A phenylalanine lies exposed on a strand of the target, a CSD (cold shock domain)-containing protein. Together with neighboring aromatic rings, it forms a greasy patch rimmed by polar and charged side chains, and a 94-residue minibinder was modelled against that patch. All structures and binding changes here came from a prediction model, not from measurement.

Target: MIKGTVDRYNEQNGFGFIKSETGENIFVHYTGIEMSGYKSLKPGQEVEFVIVEGQKGPQAARVRPVEQPVAGTTETSEETPNK

Starting binder: SISAYLRRMSKKAFKKLVSLIADVLKERIGEKKAKDFEENADKDSVDLLGLDYKALEKAEGDPEKVKEIIRKALRSYSNANLRRFVEHVKESKQ

Predicted complex (target, then binder):
Amino acid sequence: MIKGTVDRYNEQNGFGFIKSETGENIFVHYTGIEMSGYKSLKPGQEVEFVIVEGQKGPQAARVRPVEQPVAGTTETSEETPNK
Amino acid sequence: SISAYLRRMSKKAFKKLVSLIADVLKERIGEKKAKDFEENADKDSVDLLGLDYKALEKAEGDPEKVKEIIRKALRSYSNANLRRFVEHVKESKQ
């Protein structure tokens, strides 16, 4: 996955731009955001994503917030289900 | 939220700004996409382009200065990304 920072994103229209680590602005549409519990992006938010090549050019896909160590916001991963 | 500069801009001034953006887009992605943007843009979509609002204030409505500010801002976007942006601007207004 590639890392970047949300440059601008409009929640009403569901699109915007992610600034990649190389400084390029990459188009993102809301359908490229894949995350449980989060469907919106905020300016300055650190994200990880992949670039997919389409017939109309590249865009961000599988966009997810970068996981942050925040006390009290622990996923239930330590209590793994019996699988 | 959109820039305070855009929020306070009159309808007439905004329509002129959109027209100048369309002129620059015509150079990059052609007349059809430029017209699609001009007919469908609103303040929210213009704000996504990351214009230098301090520079726009200093330009005081001079069309050539305004277009150069727009060209500079759009250098950070590929033509493919600008086309995708315009397509979504058009679709959001339907």

That phenylalanine is the target's F15, and its aromatic neighbors include F17 and F27. At the start, the binder's C-terminal helix laid R84, F85, H88 and V89 across these rings. L48 reached in from an earlier helix, and a loop carrying S76 and Y77 met the target's N25. Each variant was built on the running best, beginning with this design.

The first swap, Y77K, was expected to hurt binding. The binder's loop tyrosine had rested against the target's F17 and N25, and with lysine there the complex could not be modelled reliably. Losing a ring beside F17 may have mattered in this setting, but there were no dependable new contacts to check.

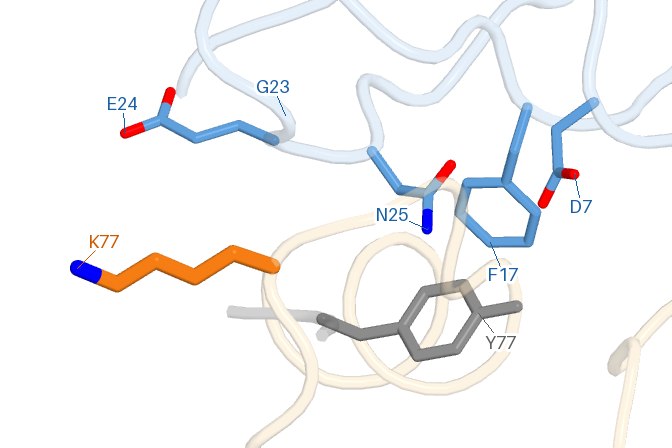
Y77K laid onto the earlier design's pose, with the old side chain in gray, the new one in orange and target residues D7, F17, G23, E24 and N25 in blue. Here and below, any dashes link polar atoms that lie close in one sampled model; the description keeps to bonds found in a majority of the models.

E91D, on the C-terminal helix, was predicted to leave affinity about where it was. The glutamate had made no lasting contact, whereas the shorter aspartate formed a salt bridge with the target's K56. Exposed charge pairs compete with water, which may be why this one added so little. The swap was not kept.

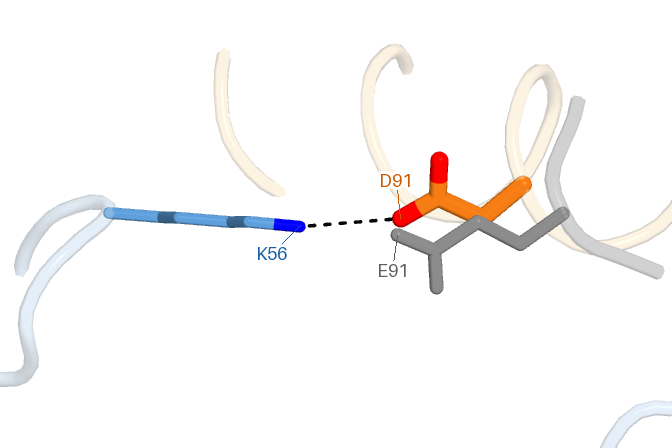
E91D beside the target's K56.

With S45T, the design was predicted to bind more tightly. Serine, on the same helix as the binder's L48, had no steady partner, while threonine brushed the target's N13 and F15. Its extra methyl group plausibly covered an edge of the aromatic patch. Although the binder's N81 lost a hydrogen bond to the backbone of the target's N25, this variant became the running best.

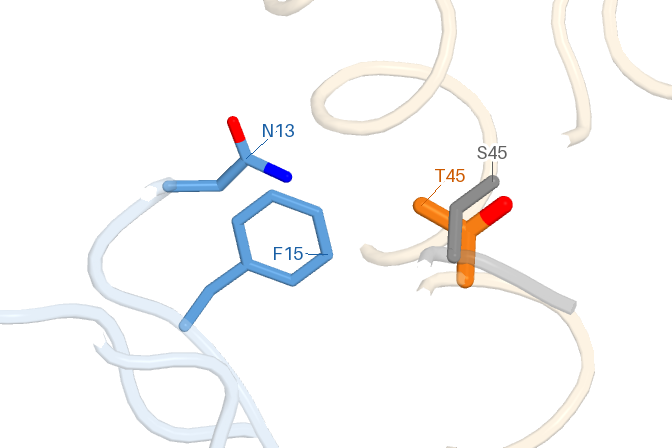
S45T with target residues N13 and F15.

Y77K was then tried alongside T45, and was expected to make a much weaker binder. Once again, removing the tyrosine that lay against the target's F17 and N25 left the binder's placement uncertain. The running best kept Y77.

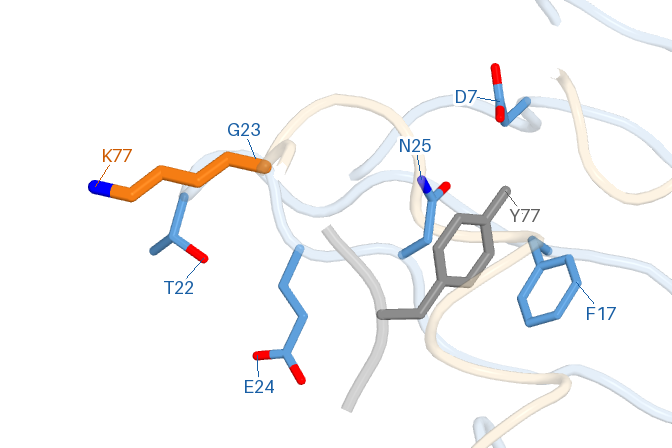
Y77K laid onto the earlier design's pose, near target residues including F17, E24 and N25.

V89F was predicted to destabilize the complex severely. The valine had sat on the C-terminal helix directly against the target's F15, and the variant gave no trustworthy arrangement of the chains. A space that suited valine was probably too tight for a whole ring.

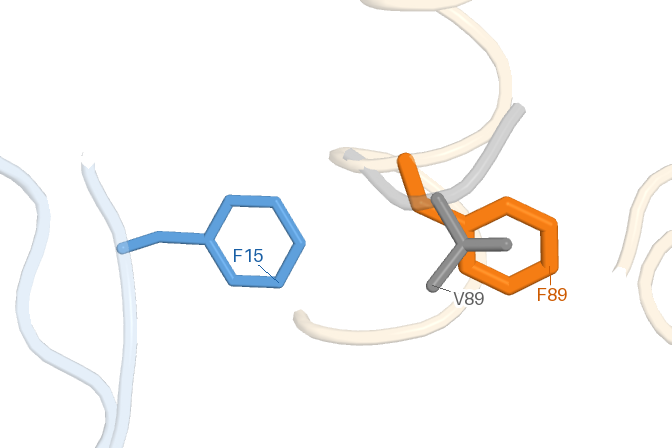
V89F next to the target's F15.

A large drop in affinity was expected from L48M. The binder's leucine had nestled among the target's R8, Y9, N10 and F15, but no convincing complex emerged with methionine. Both side chains are hydrophobic, so the difference may lie in shape: leucine is branched and compact, methionine longer and more flexible.

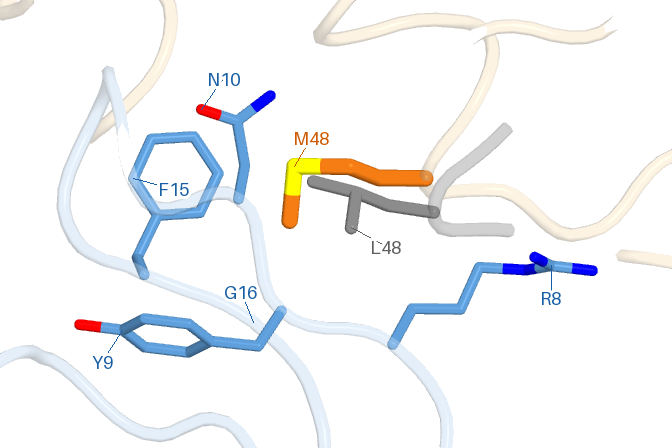
L48M among target residues R8, Y9, N10, F15 and G16.

The F85I variant was predicted to bind far more weakly. In the running best, the binder's F85 touched the target's F15, F17 and F27, right in the middle of the patch. The isoleucine version could not be placed with any certainty, perhaps because a smaller, branched side chain cannot span those rings as a flat aromatic one does.

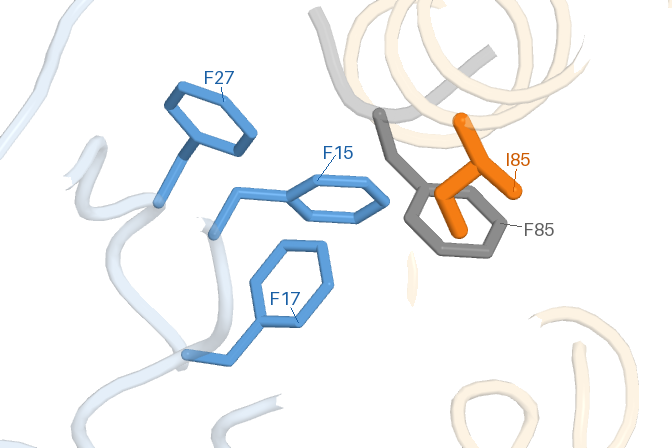
F85I facing the target's F15, F17 and F27.

G50Y, in the loop after the L48 helix, was expected to hurt badly. Glycine had only grazed the target's R8, and tyrosine left no reliable complex to inspect. The ring may have lacked room, or the loop may have needed a backbone bend that glycine makes easily.

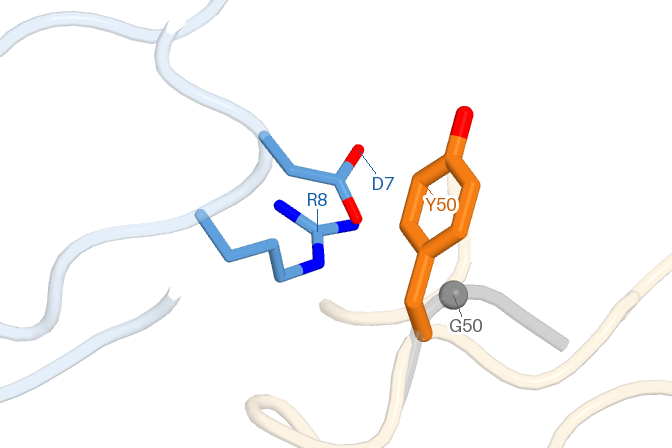
G50Y near target residues D7 and R8.

Reversing a charge on the C-terminal helix with E87K made little difference to predicted binding. The glutamate had been in only glancing contact with the target's K56, and the lysine found no regular partner, which suggests a peripheral position. The binder's N81 regained its hydrogen bond to the backbone of the target's N25, but the running best still carried S45T alone.

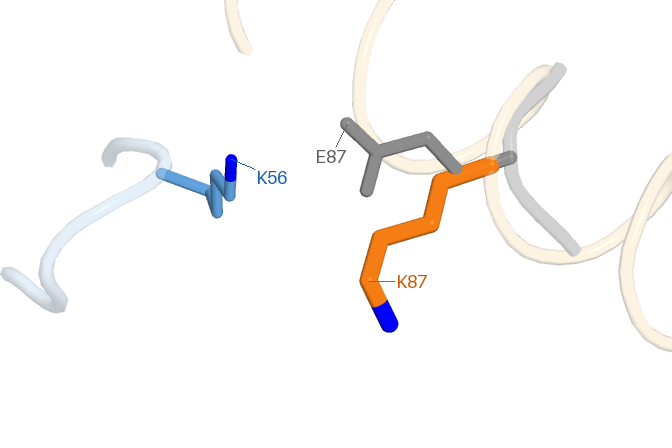
E87K and the target's K56.

Y77K and S92A, made together, were expected to enhance affinity. K77 lay against the target's F17 and N25, as tyrosine had, presumably using the hydrocarbon stretch of its side chain. Near the end of the C-terminal helix, S92 had leaned on the target's N13, while A92 lightly touched both N13 and F15.

Y77K alone had been strongly disfavored on this same background, so adding alanine changed how the lysine fared. Alanine favors helices and is less polar than serine, either of which could have helped seat the binder. S92A was never tried alone, however, so whether K77 contributed anything remained unknown. Both swaps entered the running best.

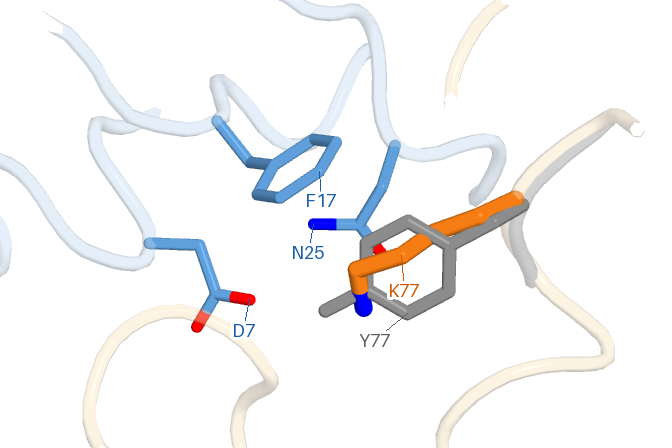
Y77K with target residues D7, F17 and N25.

The pair N81R and A92M was predicted to weaken binding sharply. The binder's N81 had rested against the target's F27 and hydrogen-bonded to its backbone, and A92 had skimmed the target's N13 and F15. With longer side chains at both ends of this helical stretch, the binder had no dependable position. Crowding or a lost hydrogen bond could account for that, but neither swap could be singled out.

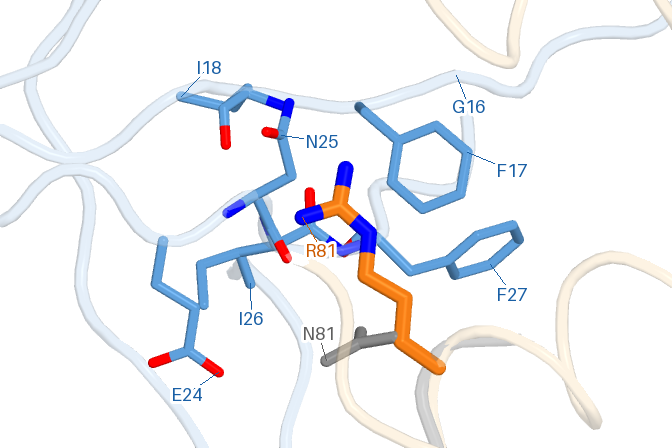
N81R laid onto the earlier design's pose, among target residues including F17, N25, I26 and F27.

Combining L48V with F85I was expected to reduce affinity. Valine kept the target's N10 and F15 and picked up F17, but let go of R8, Y9 and G16. Isoleucine held the target's F15 and F17 without reaching F27. Elsewhere, the binder's D44 gained contact with the target's N10 and Q12, while its S76 and K77 lost their hold on N25.

The binder seems to have shifted to accommodate the smaller side chains. The predicted penalty was milder than for F85I alone, but the running best had changed in between, so valine cannot be credited with softening it. The pair was dropped.

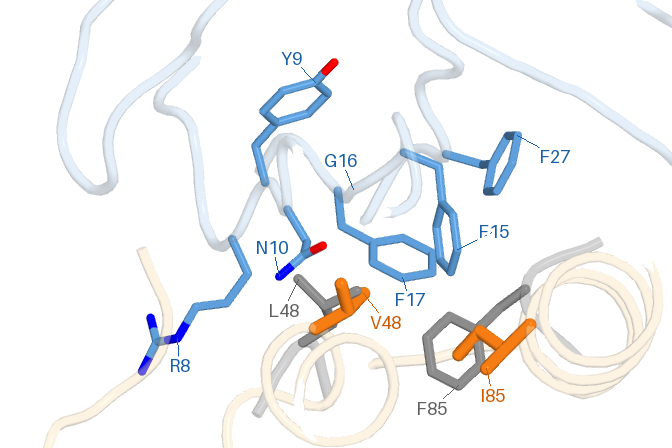
L48V and F85I with target residues including R8, N10, F15, F17 and F27.

The variant carrying L48Y and R84Q was expected to be a far weaker binder. Leucine had fitted against the target's R8, Y9, N10, F15 and G16, and arginine had stretched along its F27, K56 and Q59, hydrogen-bonding to Q59. The new complex was too uncertain to read. Tyrosine may have been too bulky for the leucine's niche, though its effect could not be separated from the glutamine's.

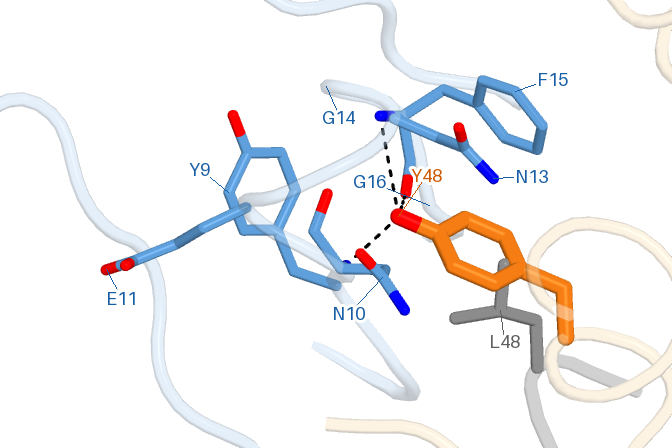
L48Y amid target residues including Y9, N10, N13, F15 and G16.

R84V was predicted to stabilize the complex greatly. Valine gave up the arginine's contact and hydrogen bond with the target's Q59 and sat against F27, K56 and G57. Other binder residues engaged as well: H88 met the target's K56, E91 formed a salt bridge with it, and T45 settled onto F15, although N81 no longer pressed against F27.

One reasonable reading is that a compact, nonpolar side chain covered the target's F27 without putting a positive charge beside K56, leaving that lysine free to take other partners. The swap was carried into the running best.

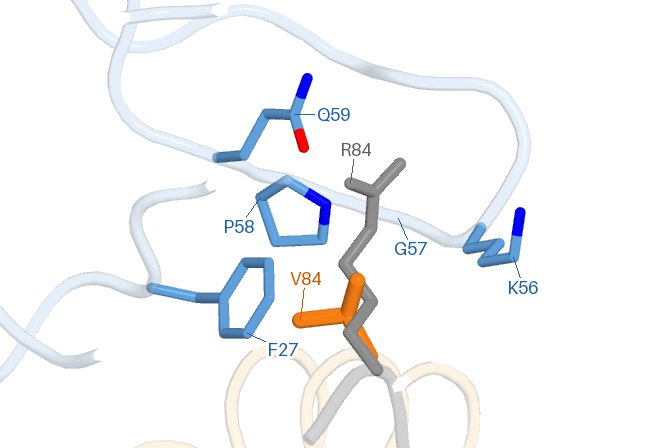
R84V with target residues F27, K56, G57, P58 and Q59.

F85Y was expected neither to help nor to hurt. Tyrosine met the target's F15, F17 and F27 just as phenylalanine had. Set beside the isoleucine variants, this suggested that the ring was the useful feature and that a hydroxyl was merely tolerated. F85 stayed.

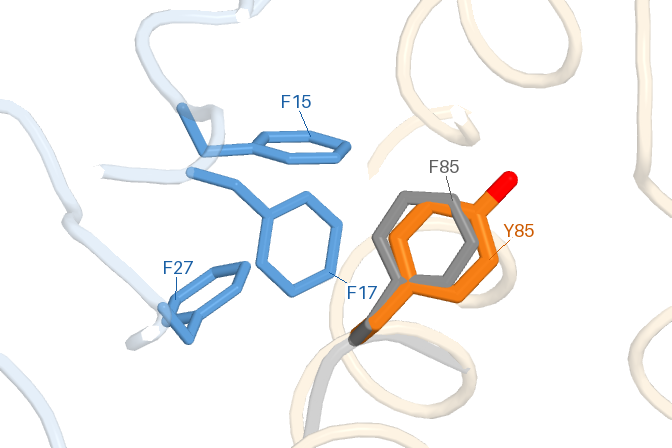
F85Y against the target's F15, F17 and F27.

Much weaker binding was predicted for L48G. Where leucine had filled the space by the target's R8, Y9, N10, F15 and G16, glycine made only faint contact with R8, G16 and F17. The binder's D44 gained hydrogen bonds to the target's N10, but these apparently could not replace the lost packing. Glycine may also have loosened the helix.

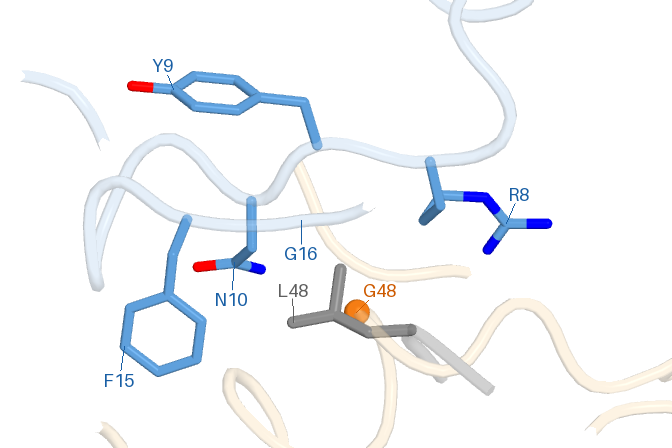
L48G with target residues R8, Y9, N10, F15 and G16.

The A92V variant was predicted to bind about as tightly as the running best. Alanine by now lay against the target's F15, and valine kept that contact while adding N13. This edge of the patch seemed to have room for a little more bulk without rewarding it, and alanine was retained.

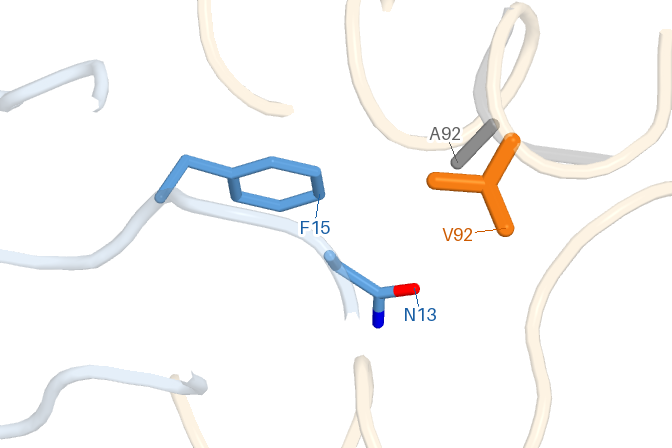
A92V beside target residues N13 and F15.

D47W left the expected affinity essentially unchanged. The aspartate, next to L48 on the binder, had formed a salt bridge with the target's R8. Tryptophan lay against that arginine instead, and the hydrogen bond from the binder's backbone to R8 survived. Arginine pairs well with both acids and aromatic rings, so the trade may have been an even one. D47 remained.

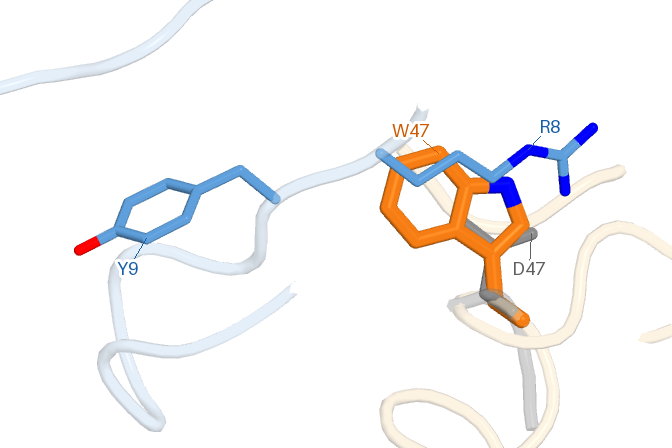
D47W near the target's R8 and Y9.

V84K was expected to reduce affinity steeply. Lysine kept the valine's contacts with the target's F27, K56 and G57, and even added hydrogen bonds to Q59 and the G57 backbone, while the binder's E87 formed a salt bridge with K56. However, the binder's T45 came away from F15, and its H88 from K56. As with arginine, a long, positively charged side chain seemed to suit this spot poorly despite its hydrogen bonds. Valine was kept.

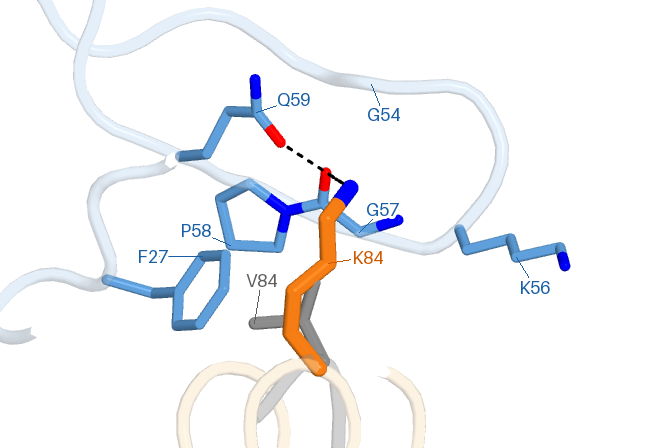
V84K among target residues F27, G54, K56, G57, P58 and Q59.

The best design overall carried S45T, Y77K, R84V and S92A. It was predicted to bind far more tightly than the starting design, and its interface was modelled with confidence.

Final binder: SISAYLRRMSKKAFKKLVSLIADVLKERIGEKKAKDFEENADKDTVDLLGLDYKALEKAEGDPEKVKEIIRKALRSKSNANLRVFVEHVKEAKQ

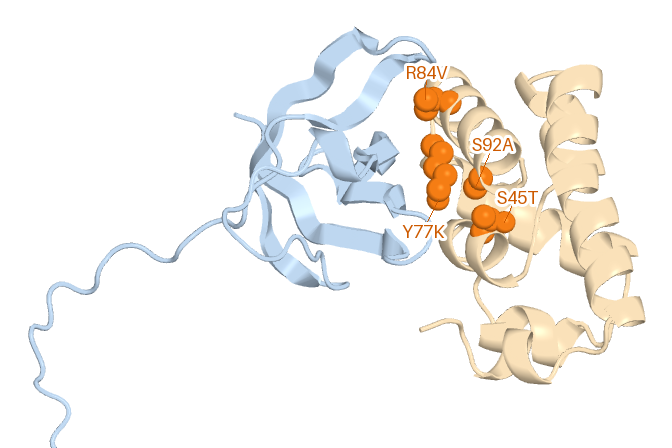
The whole final complex, with the target in pale blue, the binder in pale orange and the side chains that differ from the start as orange spheres.

Against this target, the predictions favored a close, mostly nonpolar fit over F15, F17 and F27. At the center, binder position 85 did best with an aromatic ring, either phenylalanine or tyrosine. Position 48 favored leucine in the niche between the target's R8 and F15, and every variant that replaced it fared worse. At position 84, beside the target's F27 and K56, compact valine was strongly preferred to arginine or lysine.

Around the target's F15, modest side chains were favored: threonine at binder position 45, valine at 89, and alanine or valine at 92. The binder's H88 covered more of the aromatic patch, and its S76 and N81 hydrogen-bonded to the target's N25 and F27, though none of these was changed on its own. Lysine at binder position 77 was accepted only once S92 had been replaced. The charged rim positions 47, 87 and 91 each tolerated the swap tried there, and making or losing a salt bridge at the rim counted for little by itself.

The predictions argued against bulky rings at binder positions 50 and 89, against reshaping 48 or removing the ring at 85, and against a long positive side chain at 84, even one that brings extra hydrogen bonds.